# A nanobody against tetracenomycin F2 cyclase

This site on tetracenomycin F2 cyclase mixes aliphatic and aromatic side chains with charged helices and a proline-rich loop. A binder must cover the greasy surfaces while giving partners to the polar groups it takes away from water. The structures here are modeled, so every effect on binding is a prediction, not a measurement.

Target sequence: MAHRTLIVARMEPGMAGPIAKIFEESDSSELPHLVGVSRRTLFTFHDLYFHLVEADEDITPNLYQARSHPLYDDINTRLAECVSPYDPNWKEPKDAMANPFYVWTKDGGRLL

Starting nanobody: QVQLQESGGGLVQAGGSLRLSCAASAANSKFSMMGWYRQAPGKERAAAAAATYRGRTEAADSVKGRFTISRDNAKNTVYLQMNSLKPEDTAVYYCAAKEVALFALAYWGQGTQVTVSS

Predicted starting complex, target first:
Amino acid sequence: MAHRTLIVARMEPGMAGPIAKIFEESDSSELPHLVGVSRRTLFTFHDLYFHLVEADEDITPNLYQARSHPLYDDINTRLAECVSPYDPNWKEPKDAMANPFYVWTKDGGRLL
Amino acid sequence: QVQLQESGGGLVQAGGSLRLSCAASAANSKFSMMGWYRQAPGKERAAAAAATYRGRTEAADSVKGRFTISRDNAKNTVYLQMNSLKPEDTAVYYCAAKEVALFALAYWGQGTQVTVSS
């Protein structure tokens, strides 16, 4: 069963191209394998940034360990100036994530 | 592992000033946002002031004009200059660093007490 996380943030104007290039370079490395990412989709709408991360299993156990990896630090540093929190008053990582409230699949019907 | 260390809290008379400092242990890491949050007795933790990596700042209405946030990105350090302090500014002040582009991660300091006496 796929594990999905949708991060919602703000994107600096004109950064979609630069961000896509940064991710293209990083996703050609071993980093997505170390974290366990199977699919990444980036969306923008006005000044909003949507980042959908998909994995075959929960990546949380690997996430903080992977955070110390040089490849992680490199991409995270390059992205820090492009994207900022949607709500600066959020307190926990989950406050930056969209909450799923309905899931339907052709083969499984309603799952949420 | 990112750790945040606050300093500069203490006891001060109303009208006085304090400067808070917070350094992240991973000096080579960059954060989309760093800021100061406060929790007064009986209240929920709320943002006092925050700065994005590019230097955009925000401050709560109750502290605008009195608190100034700045960041030194080279040192992964954020500062809060607090002037014209009032008794209602009494709270535990927490430093926070946030990443949101690649994954959403947040790091919090232990907190430093600021007490403003009449």

Numbering runs sequentially along each chain, without an antibody scheme. Every edit is in the nanobody, and each candidate is compared with the parent sequence, the best design up to that point.

## CDR3 and its neighbors

The first candidate is S29I+K98H+F103L. In CDR1, S29 hydrogen-bonds to target R67 and D73. In CDR3, K98 bonds to the backbone of target P88 and W90, and F103 lies against target V35, V53, I59, L63 and Y72. The sequence containing these edits is predicted to bind about as tightly as the parent sequence, which stays. The hydrogen bonds disappear, H98 meets target P85, and L103 meets target L63 and Y64. A new salt bridge from binder K30 to target E81 may offset the losses.

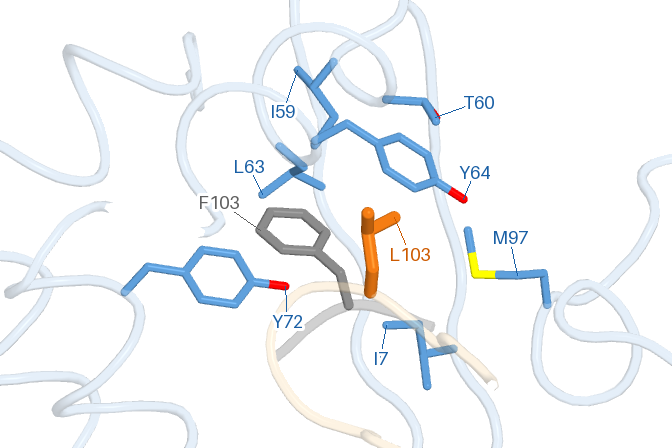
F103L near target L63, Y64 and Y72, with the old side chain gray, the new one orange and target residues blue. In every panel, a dashed line is a polar contact in that particular model; a bond that most other predictions lack is treated as absent in the text.

M33V+R54N+F103L pairs the same leucine with edits to M33, which rests on target P85 and P88, and CDR2's R54, which lies against target E12 and E81. With these in place, predicted binding falls, and they are dropped. No reliable pose emerges, so contacts cannot explain the result.

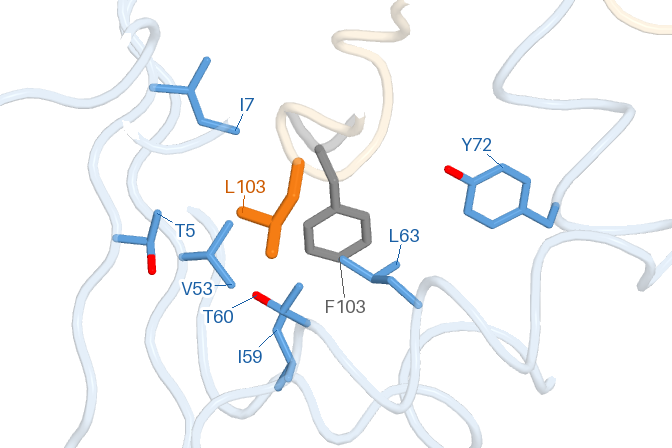
F103L among target V53, I59, L63 and Y72.

E99L+A104V+Y107K stays within CDR3. E99 forms a salt bridge with target R67 and a hydrogen bond with N76, A104 touches target P93, and Y107 touches target Y64. Computed affinity stands below that of the parent sequence. L99 only leans on N76, V104 moves to target W90 and K91, and K107 finds no steady partner. Lost polar pairings, including framework E44's with target K91, are a plausible cause.

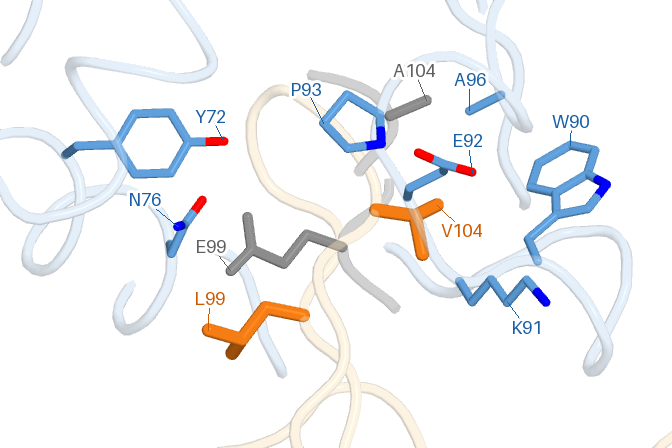
A104V and E99L with target N76, W90, K91 and P93.

F103L+A104Q changes the phenylalanine in the hydrophobic patch and the alanine beside target P93. The predicted binding verdict is strongly favorable, and this becomes the parent sequence. L103 contacts target L63, Y64 and Y72 and hydrogen-bonds to Y72 through its backbone. Q104 reaches target A96 and the backbone of V8, and binder K30 pairs with target E81. The loop probably seats better, although neither edit can take sole credit.

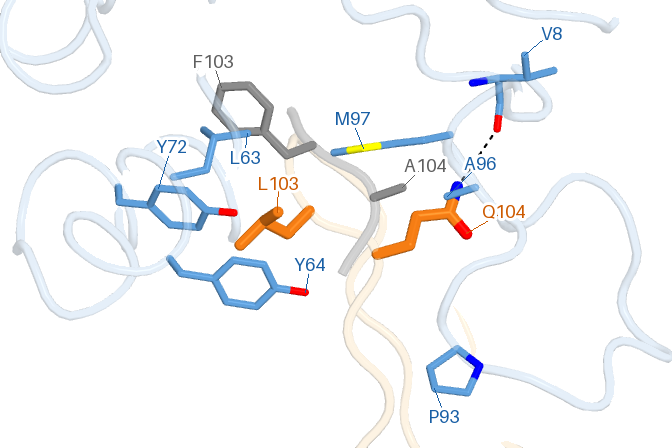
F103L and A104Q with target V8, L63, Y64, Y72 and A96.

## CDR1 and the tip of CDR3

K30A+L102G trims a lysine that touches target T77 and pairs with E81, and a leucine nestled among target F23, L63, Y72 and I75. Per the model, this probably impairs recognition severely, and the parent sequence stays. A30 keeps T77 but cannot form the salt bridge, while G102 only grazes the hydrophobic pocket. Glycine likely leaves a cavity and loosens the loop.

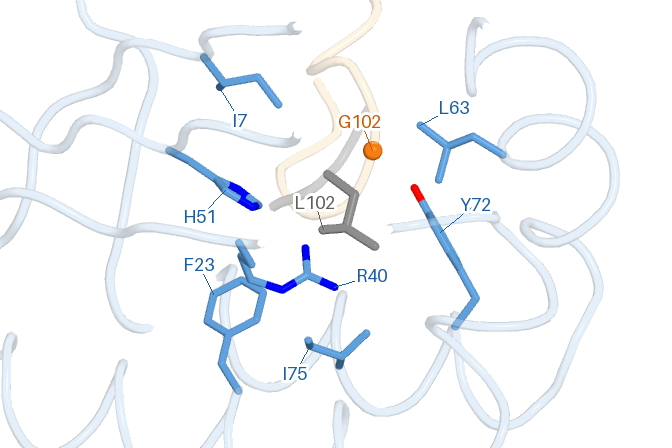
L102G beside target F23, L63, Y72 and I75.

S29F+K30S+M33A alters S29, now just brushing target T77, the charge-paired K30, and M33, now on target P85 and W90. This sequence is expected to bind more loosely and is set aside. F29 meets target D73 and N76, S30 makes backbone hydrogen bonds to target N76 and T77, and A33 keeps only P85. These additions apparently do not repay the lost salt bridge and packing.

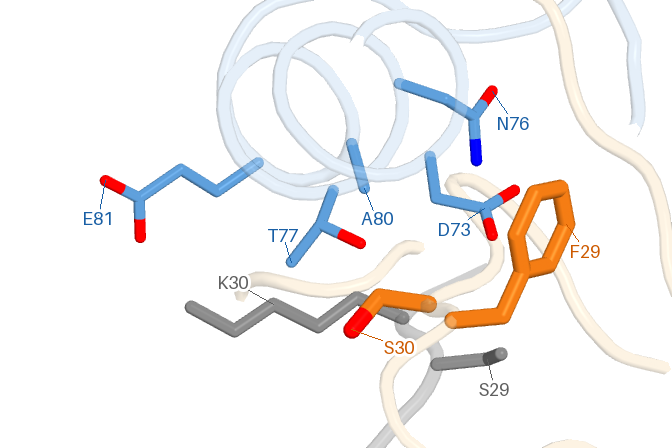
K30S and S29F along target D73, N76, T77 and E81.

F31L+L103F shrinks a residue that skims target A80 and restores the ring where leucine contacts target L63, Y64 and Y72. With both in place, modeled binding falls sharply. The pose shifts: F103 lies against target I7, L63 and M97 without the bond to Y72, L31 has no steady contact, and binder K30 loses target E81. Leucine may fit this loop arrangement better, though the edit at 31 could also contribute.

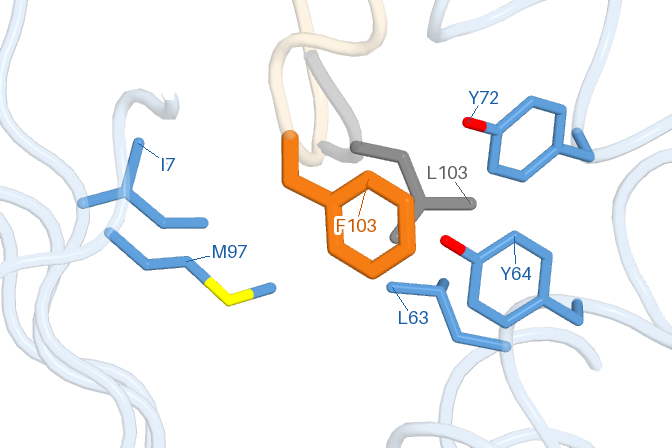
L103F with target I7, L63, Y64, Y72 and M97.

K30H+F31Y replaces the lysine paired with target E81 and the ring near target A80. Predicted affinity stands far below that of the parent sequence. H30 retains only target T77, and Y31 remains marginal. Histidine, shorter and mostly neutral, is a poor salt-bridge substitute, which may explain part of the drop.

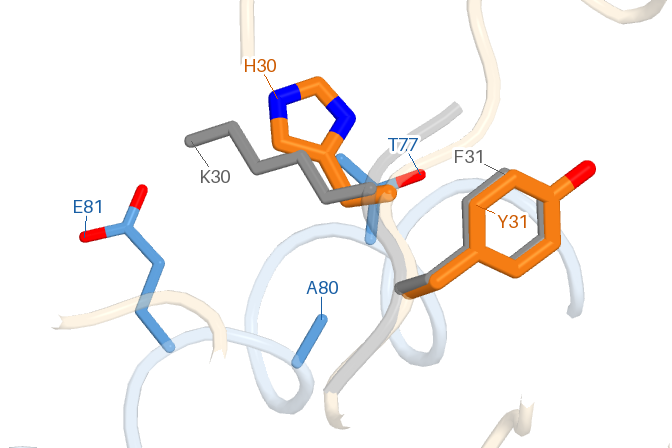
K30H and F31Y beside target T77, A80 and E81.

## The proline-rich loop and adjoining surfaces

Q104D+L105Q edits the glutamine contacting target V8 and A96 and the leucine against target R67. The computed verdict is unfavorable, so neither edit is kept. D104 makes a backbone-to-backbone bond with A96 but no longer reaches V8, Q105 turns to target D95, and binder K30 loses its salt bridge. Placing an acid near D95 while removing a hydrophobic side chain may be costly.

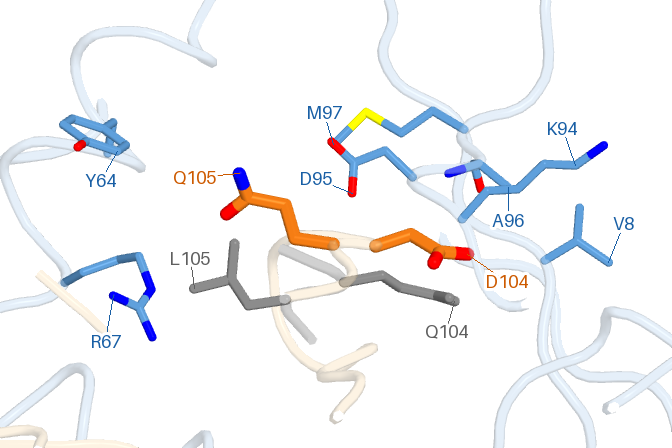
Q104D and L105Q with target V8, R67, D95 and A96.

F31W+A50V+K98I changes F31, at the edge of target A80, A50, which has no steady contact, and K98, now against target P85 and W90. Per the model, the combination probably enhances recognition, and it becomes the parent sequence. V50 reaches target P88, I98 rests on W90, and W31 still only skims A80. Binder S32 gains a bond to the backbone of target V83, while Q104 loses its bond to target V8. Nonpolar side chains plausibly suit these proline and tryptophan rings.

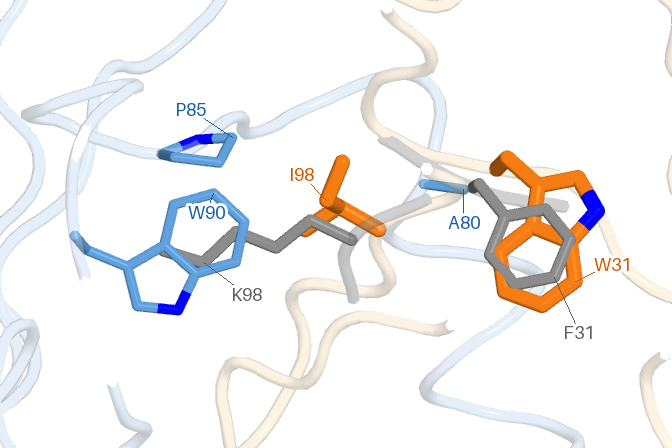
K98I and F31W with target A80, P85 and W90.

## The acidic rim and the hydrophobic pocket

S32G+R54K+L103I alters S32, bonded to target V83, R54, paired with target E81, and L103, against target L63, Y64 and R67. The resulting sequence is predicted to bind more loosely and is not kept. K54 preserves the salt bridge and I103 much of the packing, but G32 loses the hydrogen bond. That loss, or isoleucine's different branching, may be responsible.

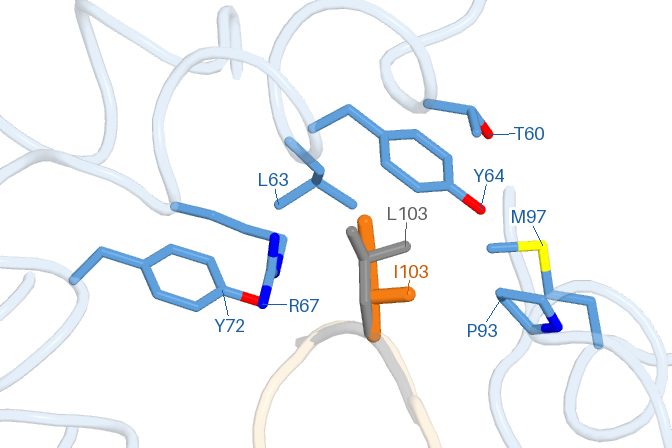
L103I among target L63, Y64, R67, Y72 and P93.

K30T+R56P replaces the lysine paired with target E81 and a CDR2 arginine that pairs with target E12 and hydrogen-bonds to S84. With these edits in place, predicted binding falls steeply. The model finds no dependable pose. Neither replacement can balance an acid, and proline may also distort CDR2.

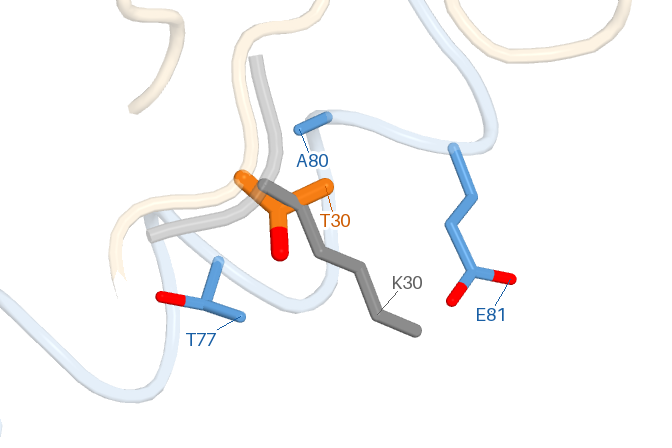
K30T near target T77, A80 and E81.

T52Y+Y53Q+V100T changes T52, loosely near target E12 and S84, Y53, against target E81, and V100, on target V83, S84 and P85. Modeled affinity stands about level with that of the parent sequence, which is retained. Y52 meets S84, Q53 bonds to the E81 backbone, and T100 keeps the contacts of the similarly shaped valine. Binder K30 switches to target D73 and S32 loses its hydrogen bond, so gains and losses may cancel.

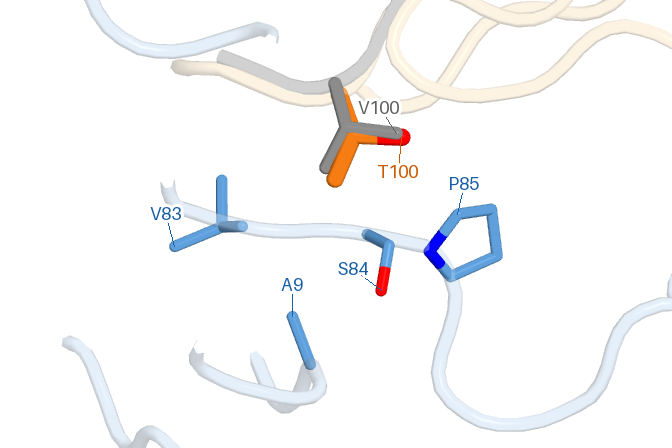
V100T against target A9, V83, S84 and P85.

N28I+S32T+R56W edits N28, which grazes target D73 and T77, S32, bonded to target V83, and R56, paired with target E12. The predicted verdict is strongly unfavorable. Without a trustworthy pose the cause is uncertain, though tryptophan cannot replace arginine's charge.

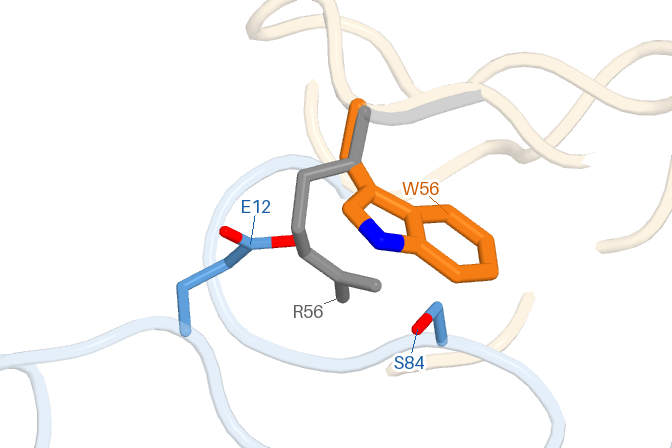
R56W near target E12 and S84, with the variant laid onto the earlier design's pose.

A101Q+L102Y enlarges an alanine against target N76 and the leucine among target F23, L63 and Y72. Per the model, this probably impairs recognition, and the parent sequence stays. Q101 still meets N76, while Y102 spreads across target I7, V35, H51, V53 and I59 and hydrogen-bonds to R40. Binder L103 and S32 lose their hydrogen bonds, suggesting that the extra bulk unsettles other contacts.

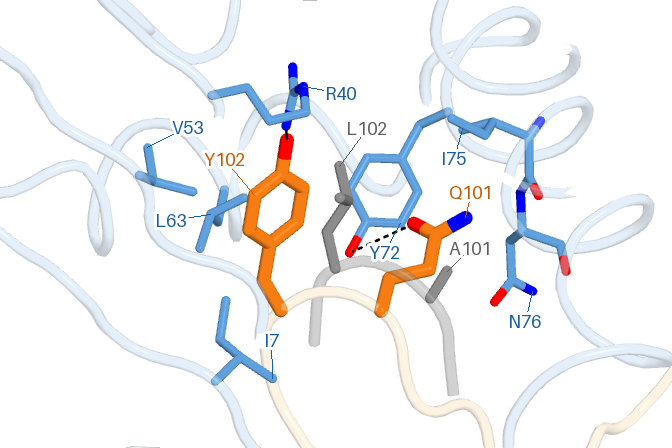
L102Y and A101Q with target I7, R40, V53, L63, Y72 and N76.

N28D+S32T changes the asparagine near target D73 and T77 and the serine contacting target A80 and V83. This sequence is expected to bind more loosely and is discarded. T32 bonds to the backbones of both A80 and V83, while D28 has no steady contact. The contacts offer little explanation, although D73 might repel the new acid.

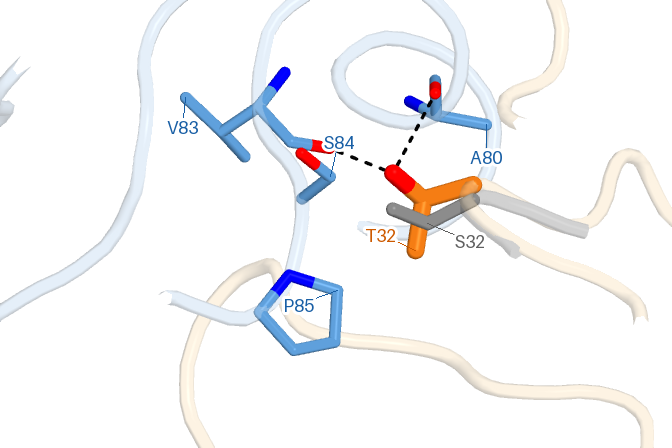
S32T beside target A80, V83, S84 and P85.

## The assembled interface

The best design carries F31W+A50V+K98I+F103L+A104Q. It is predicted to bind far better than the starting nanobody, with moderate confidence in the modeled interface.

Final sequence: QVQLQESGGGLVQAGGSLRLSCAASAANSKWSMMGWYRQAPGKERAAAAVATYRGRTEAADSVKGRFTISRDNAKNTVYLQMNSLKPEDTAVYYCAAIEVALLQLAYWGQGTQVTVSS

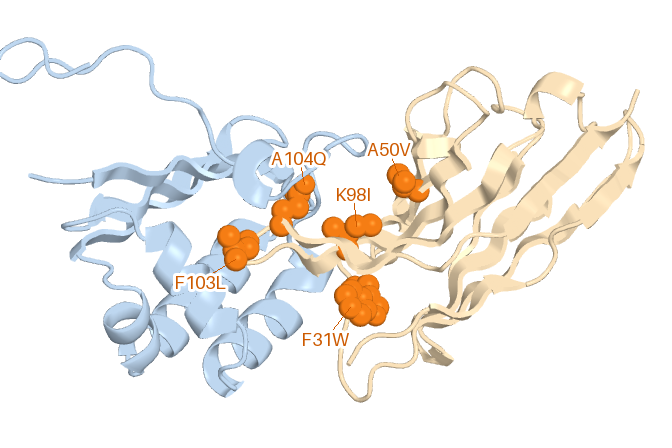
The whole final complex, with the target pale blue, the binder pale orange and side chains that differ from the start as orange spheres.

The predictions favor a CDR3 with leucines at 102 and 103 against target F23, L63, Y64 and Y72, followed by glutamine at 104. They favor nonpolar side chains at binder 33, 50 and 98 for target P85, P88 and W90, and basic ones at binder 30, 54 and 56 for target E81 and E12. Binder S32 and E99 supply hydrogen bonds to target V83 and N76, while 52, 53 and 100 appear more tolerant.

Because the edits come in groups, these preferences are inferences. The predictions argue against glycine or tyrosine at binder 102, a return to phenylalanine at 103, added acids at 28 or 104, and removal of the positive charge at 30 or 56.